The target is a YdhG-like domain-containing protein.

Target sequence: MQKTDRSPDDYISSLDEERKKDMAMLDTLIMKHAPAETERVMWEGVFWGGSEQSIIGYGEMSYQRSDRQTVNWFLLGLASQKNYITVFVNVVEDKKYLTETYKDRLGKAKTGKSSISFKSPDDINMSVLEELIAHVFRLNAEQD

Starting nanobody, numbered sequentially along the chain: EVQLVESGGGLVQAGGSLRLSCVASGITLDGRRMAWYRQPPGNERDWVATIFLGITIYADSVKGRFTVSRDNAKNTLYLQMNSLEPEDTATYYCWDSGSKIWGQGTLVTVSS

Co-folded model of the target and the binder:
């Protein structure tokens, strides 16, 4: 996965009509809470051992792997996948993935350590998702 | 070269209305992600509203009072401001996501 020169606006505009509207709404919601200088860039390539992915990355973070390699990554991510939308949340607070803190309040979504996947925004609690997004940028502002 | 020019600011009494315009050149506005920001005197620039692909979203402080729209034939973005309050006093800026270009701003002063 690496940053590309593809425009996130063009990526969203290329999607099928229903998905396009959902992605535009989620993108706009994320950027509502992002500081003005927040990087918004496409990340594209092979993700987790075989699937090509296109992800809108918001902000930047880095972490050290168990083999001591430093990985650069996005703070938040948004992707349109075949059957679902995924919001990536690469934030830990008090030794807990932030997604775990919110999982029981998000509605009909599949949560991983750093991911929230759902078929439609109508399946999840959008107010809670917005609260989580605001929480991410608040924590990031305190660390930067 | 992309240019954004705001107009329609001025002095208005509380409870009044204004419509701001942002005329674009060098780009076609249709479908583009555009936003309005405002900078109150002595404060940081605050987000007001965004329009993208027909989706509109507003800051909580202006929701229900302000409406963003665009006229593709005139290549112009609008901000309709109703029920204005003194705390709405600011310089208002138009912004284009794709070019990252700001307008020069238009001053809105709301008197009590």
């Amino acid at each position: 996965m690496q940053k590309t020169d593809r425009s996130p606006d063009d990526y969203i505009s290329s999607l099928d009509e229903e998905r396009k509207k959902d992605m535009a709404m989620l993108d706009t919601l994320i950027m509502k809470h992002a500081p003005a200088e927040t990087e918004r860039v496409m990340w594209e390539g092979v993700f987790w051992g075989g699937s090509e992915q296109s992800i809108i990355g918001y902000g930047e973070m880095s972490y050290q792997r168990s083999d001591r390699q430093t990985v650069n990554w996005f703070l938040l991510g948004l992707a349109s996948q075949k059957n679902y939308i995924t919001v990536f949340v690469n934030v830990v607070e008090d030794k807990k993935y932030l997604t775990e803190t919110y999982k029981d309040r998000l509605g009909k979504a599949k949560t991983g350590k750093s991911s929230i996947s759902f078929k439609s925004p109508d399946d999840i609690n959008m107010s809670v998702l917005e609260e989580l997004i605001a929480h991410v940028f608040r924590l990031n502002a305190e660390q930067d | 070269e992309v240019q954004l020019v705001e107009s329609g600011g001025g002095l208005v009494q509380a409870g009044g209305s204004l419509r701001l315009s942002c005329v674009a050149s060098g780009i076609t506005l249709d479908g583009r992600r555009m936003a309005w920001y405002r900078q109150p005197p002595g404060n940081e620039r605050d987000w007001v509203a965004t329009i993208f692909l027909g989706i509109t979203i507003y800051a909580d402080s202006v929701k229900g009072r302000f409406t963003v729209s665009r006229d593709n034939a005139k290549n112009t973005l609008y901000l309709q401001m109703n029920s204005l309050e003194p705390e709405d006093t600011a310089t208002y800026y138009c912004w284009d996501s794709g070019s990252k270009i700001w307008g020069q701003g238009t001053l809105v002063t709301v008197s009590s």

Every structure and binding verdict here comes from prediction, not measurement.

Does a variant with R32H in the nanobody's CDR1 and F52H in its CDR2 improve binding, given a parent with no reliably placed contacts? No, a regression is predicted. The variant cannot be placed reliably either, so contacts offer no explanation.

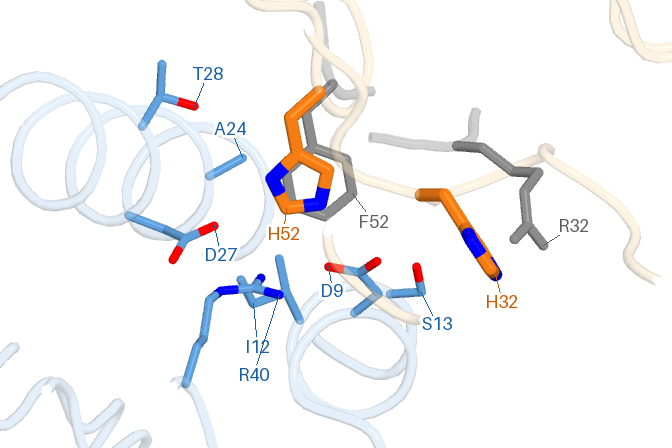
R32H and F52H, with old side chains in gray, new ones in orange, and target residues including D9, I12 and A24 in blue. Throughout, dashed lines are the polar contacts of just the one model drawn; the text counts only contacts that most of the models share.

If we introduce F52H alone, should we expect improvement? No, expect a decline. The pose stays uncertain, but the more polar ring may be a poor substitute for phenylalanine.

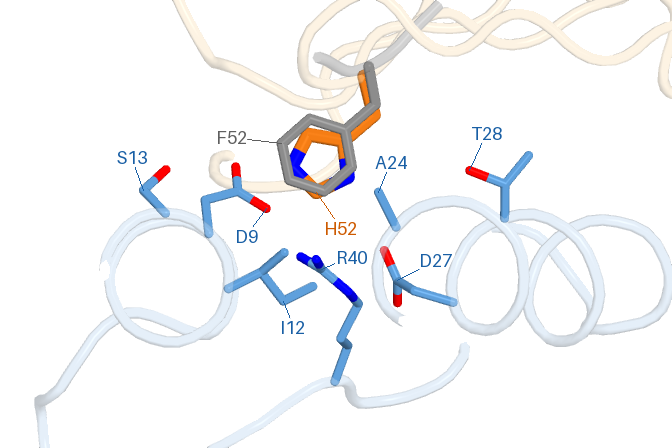
F52H with target residues including D9, I12, A24 and D27.

Is I57Q, in CDR2 of the same unplaced parent, worth synthesizing for tighter binding? No, it is predicted to bind worse. Losing a hydrophobic side chain may matter, though there is no dependable structure to check.

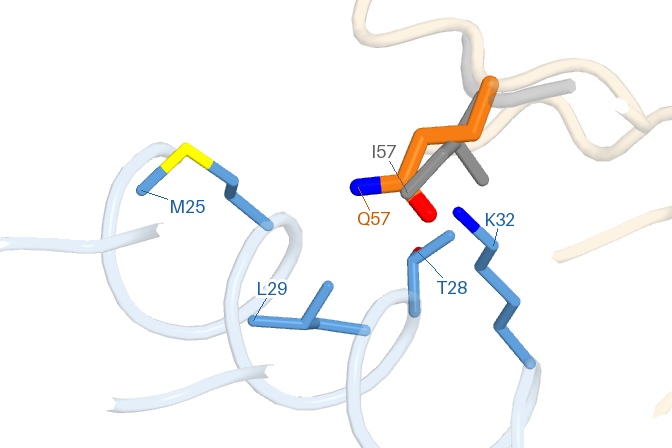
I57Q with target M25, T28, L29 and K32.

Does pairing F52H with S97Y in CDR3 favor or disfavor binding? It disfavors predicted binding. No clear pose emerges, and since F52H hurts by itself, the tyrosine's part is unknown.

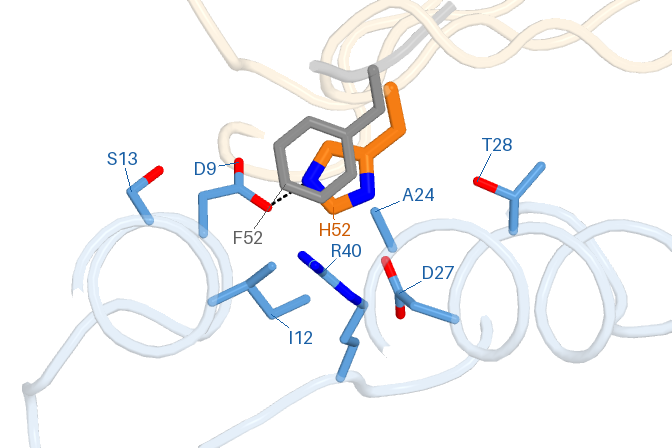
F52H with target residues including I12, A24 and T28.

Does the variant with G31N in CDR1 and S99A in CDR3 improve on the starting design? Yes, a large improvement is predicted, and it becomes the parent. The nanobody now docks convincingly, with N31 grazing target D9 and S13 and A99 making no lasting contact. Either mutation might help by shaping its loop, but their effects cannot be separated.

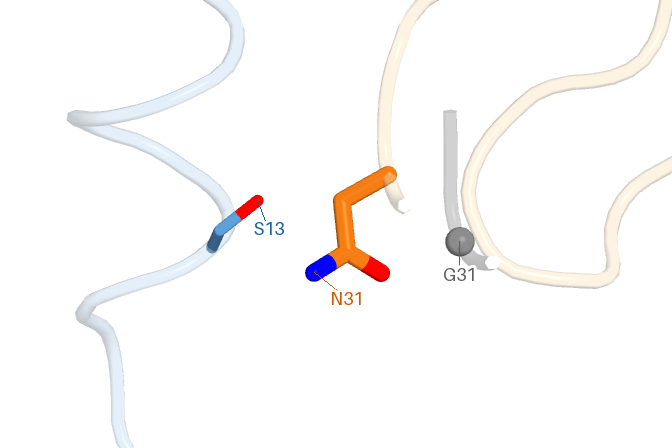
G31N with target S13.

Binder F52 rests against target D9, I12, A24 and D27. Should we expect F52L to help? No, weaker binding is expected. Leucine keeps only A24 and D27, and binder I55 loses target T28, although binder R33 now meets target R40. The broad aromatic ring probably covers this helical surface better.

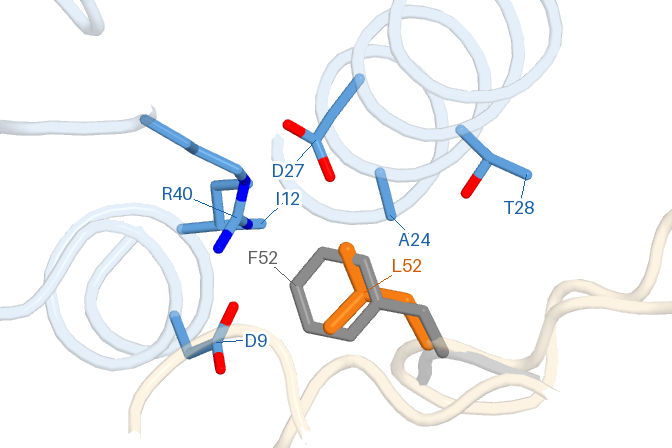
F52L with target residues including D9, I12, A24 and D27.

In CDR3, W95 lies against target loop residues A36 and E37. Is W95K worth making? No, its predicted binding is far worse, and the pose becomes uncertain. Lysine could in principle pair with E37, but a thin, flexible chain seems unable to replace the large ring.

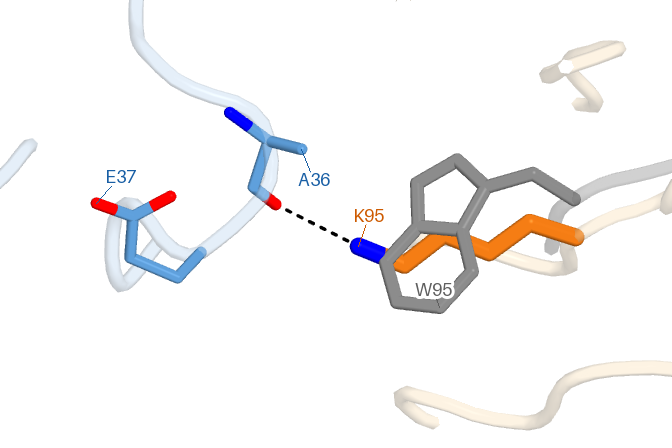
W95K with target A36 and E37.

Binder R32 only brushes target D9. Does R32H alone help or hinder binding? It helps in the prediction and is carried forward. Histidine also just brushes D9, but neighboring N31 now hydrogen-bonds to target D10 and S13 and sits against S13. The benefit seems indirect, perhaps a better-seated CDR1.

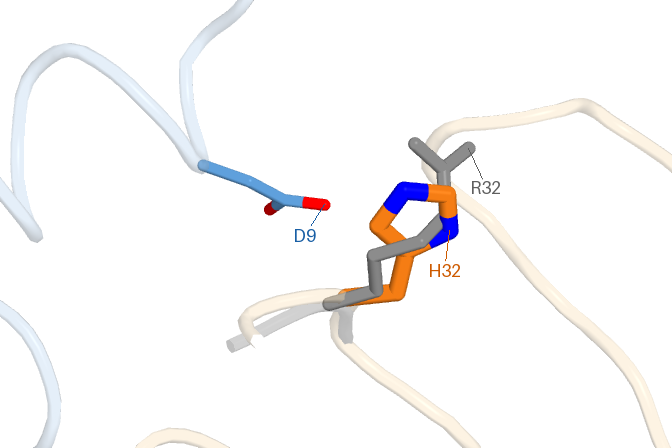
R32H with target D9.

Binder S97 makes slight contact with target R40. Is S97Y an improvement on this parent? No, it is a large computed regression, with no trustworthy pose. The bulky ring may not fit these surroundings, though no contacts are available to confirm that.

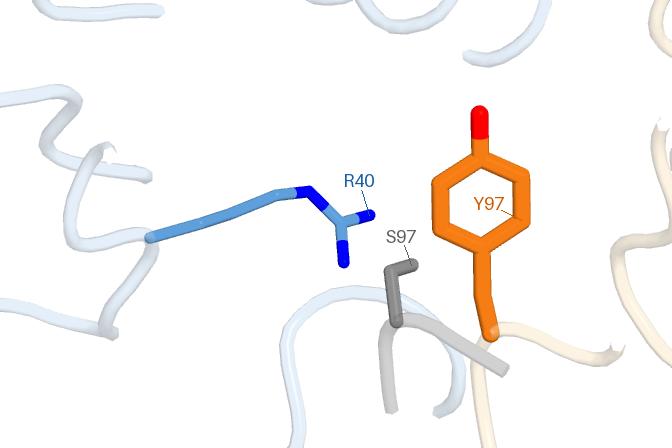
S97Y with target R40.

Binder R33 has a backbone hydrogen bond to target D9, leans on M31 and sits near the like-charged R40, while binder I57 contacts target T28 and K32. If we introduce R33K and I57G, should binding improve? No, expect a steep decline. The variant has no settled placement. Lysine keeps the positive charge and glycine removes a packing side chain, so either could contribute.

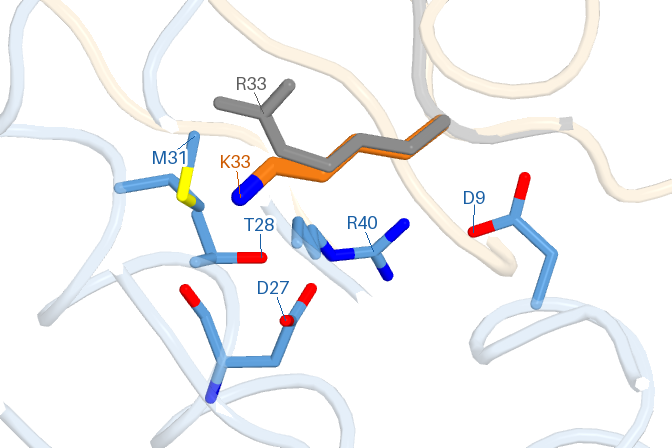
R33K, laid onto the parent's pose, with target D9, D27, T28, M31 and R40.

In CDR2, L53 nestles against target I12, K20 and A24. Does L53V merit synthesis? No, it is predicted to bind far worse. Valine keeps only K20, and binder F52, I55 and I57 lose target D27, A24 and K32 respectively. A new salt bridge from binder R33 to target D27 does not compensate. Valine is probably too short for this patch.

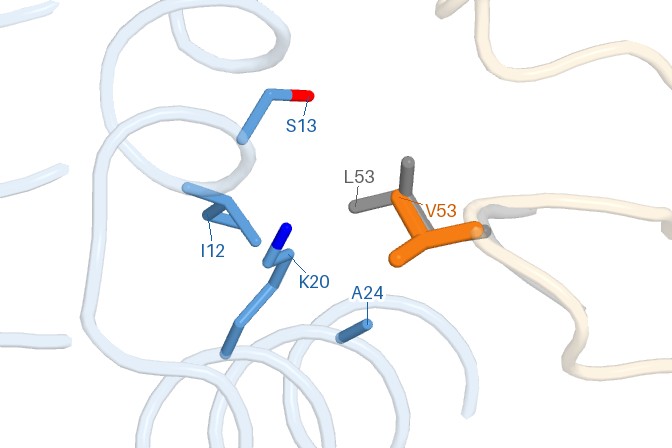
L53V with target I12, S13, K20 and A24.

Binder R33 still sits by target D9, M31 and R40, and binder I57 by target T28 and K32. Do R33Q and I57L together favor binding? They do in the model, giving the new parent. Q33 keeps the backbone bond to D9, hydrogen-bonds to target D27 and contacts T28. L57 keeps isoleucine's partners, while binder F52 trades D27 for T28. Relief of repulsion with R40 is a plausible reason, but neither mutation is tested alone.

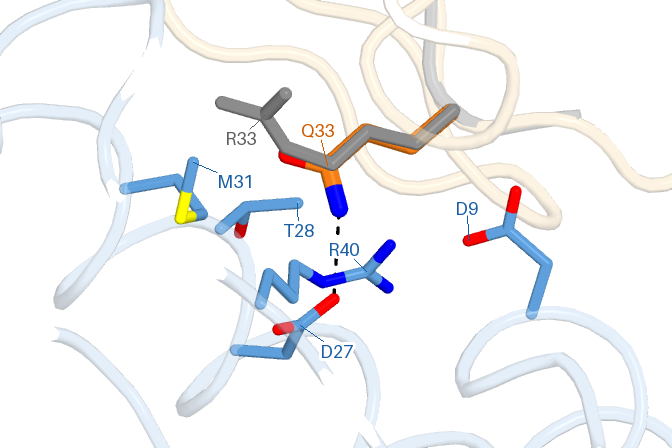
R33Q with target D9, D27, T28, M31 and R40.

Binder H32 and S97 lightly touch target D9 and R40 respectively. Does H32G with S97N improve binding? No, a large regression is predicted. G32 still skims D9, and N97 skims target M31, A36 and R40. Binder K100 gains a hydrogen bond to the backbone of target T38, but binder N31 loses its bonds to target D10 and S13, and binder F52 leaves target T28. Glycine may loosen CDR1, though asparagine could share the blame.

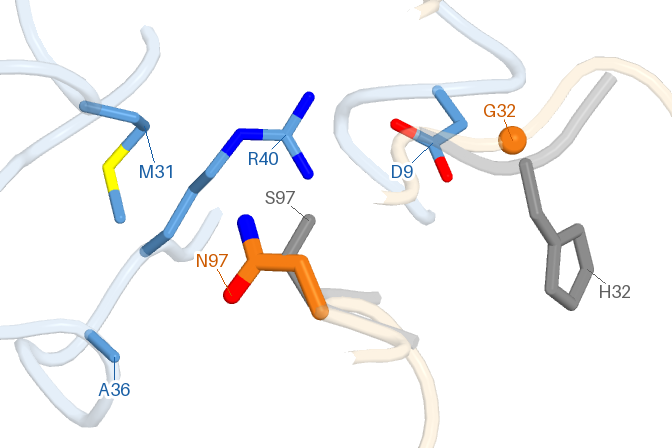
H32G and S97N with target D9, M31, A36 and R40.

With binder S97 still grazing target R40, should we expect S97Y to improve the present parent? Yes, improvement is expected, and the mutation is kept. Tyrosine lies against target M31, and binder W95 gains a hydrogen bond to the backbone of target A36. Only R33Q and I57L distinguish this parent from the one where S97Y fared so badly. Perhaps replacing the arginine, which also leaned on M31, frees room for the ring.

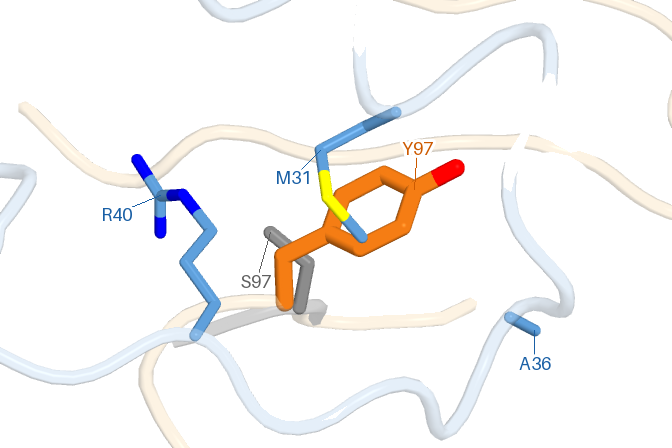
S97Y with target M31, A36 and R40.

Binder L53 continues to touch target I12, K20 and A24. Is L53D worth synthesizing? No, predicted binding is far worse, and the pose is no longer reliable. Despite the nearby lysine, a short, charged side chain probably suits the nonpolar I12 and A24 poorly.

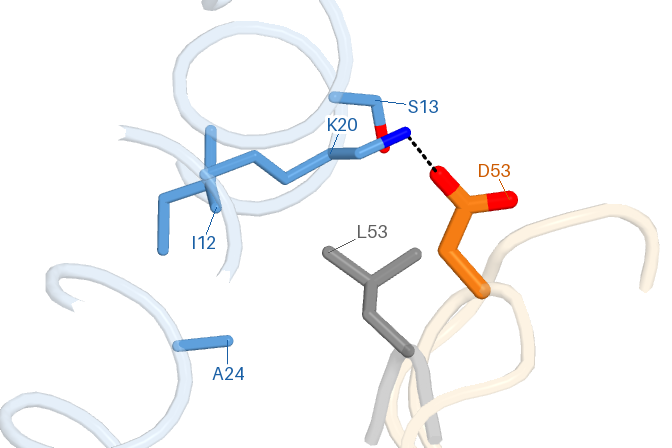
L53D with target I12, S13, K20 and A24.

Binder F52 covers target D9, I12, A24 and T28, and binder Y97 covers target M31. Do F52Y and Y97E favor or disfavor binding? Together they disfavor it in the prediction. Y52 adds a hydrogen bond to D9, and E97 lies against target R40. Binder N31 gains contact with D9 and binder Q33 with M31, but the backbone bonds of Q33 to D9 and binder W95 to target A36 disappear, as does binder T50's contact with T28. Either mutation could be disturbing the fit.

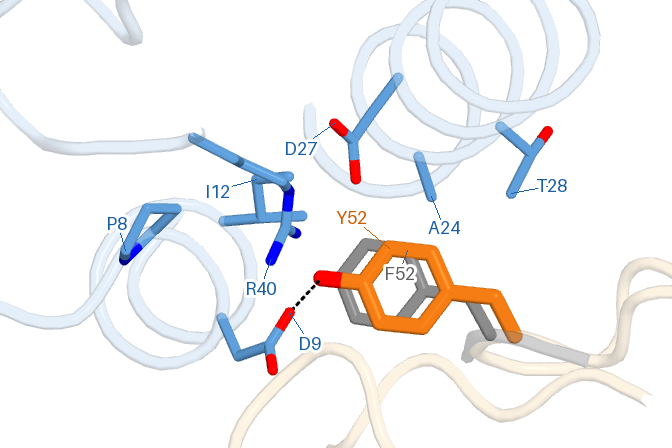
F52Y with target residues including D9, I12, A24 and T28.

Does Y97D alone, replacing the ring that rests on target M31, improve binding? No, the computed regression is large. Aspartate forms a salt bridge with target R40, binder K100 bonds to the backbone of target T38, and binder D96 escapes the like charge of target D9. However, the M31 contact goes, and binder Q33 loses target T28. Packing here seems to be worth more than a charge pair, which must compete with water.

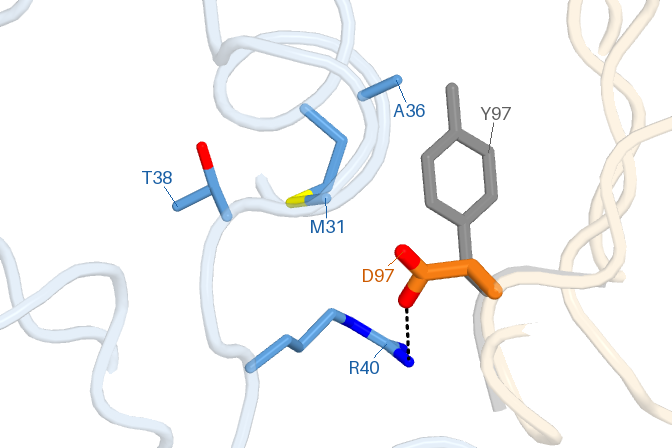
Y97D with target M31, A36, T38 and R40.

The best design carries G31N, R32H, R33Q, I57L, S97Y and S99A, and is predicted to bind far better than the start.

Final sequence: EVQLVESGGGLVQAGGSLRLSCVASGITLDNHQMAWYRQPPGNERDWVATIFLGITLYADSVKGRFTVSRDNAKNTLYLQMNSLEPEDTATYYCWDYGAKIWGQGTLVTVSS

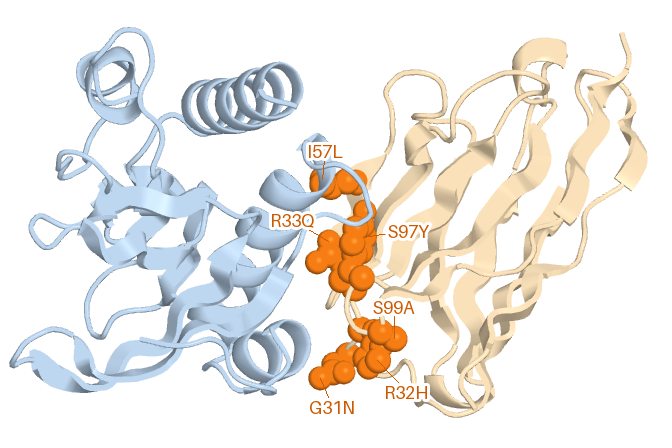
The final complex, with the target in pale blue, the binder in pale orange and side chains that differ from the start as orange spheres.

The predictions favor a hydrophobic CDR2 against the target's helices: phenylalanine at 52, leucine at 53, and aliphatic side chains at 55 and 57, together covering target I12, K20, A24, M25, T28 and K32. In CDR1 they favor neutral hydrogen-bonding groups, with N31 reaching target D10 and S13, Q33 reaching target D27, and histidine between them. In CDR3 they favor aromatic rings, with W95 on target A36 and E37, and Y97 on target M31 once Q33 and L57 are present. The binder's framework adds Y37 and W102 at target A36, and W47 at target K32.

They disfavor shortening the hydrophobic side chains or trading them for charges at binder positions 53, 95 and 97, even where the target offers an opposite charge nearby.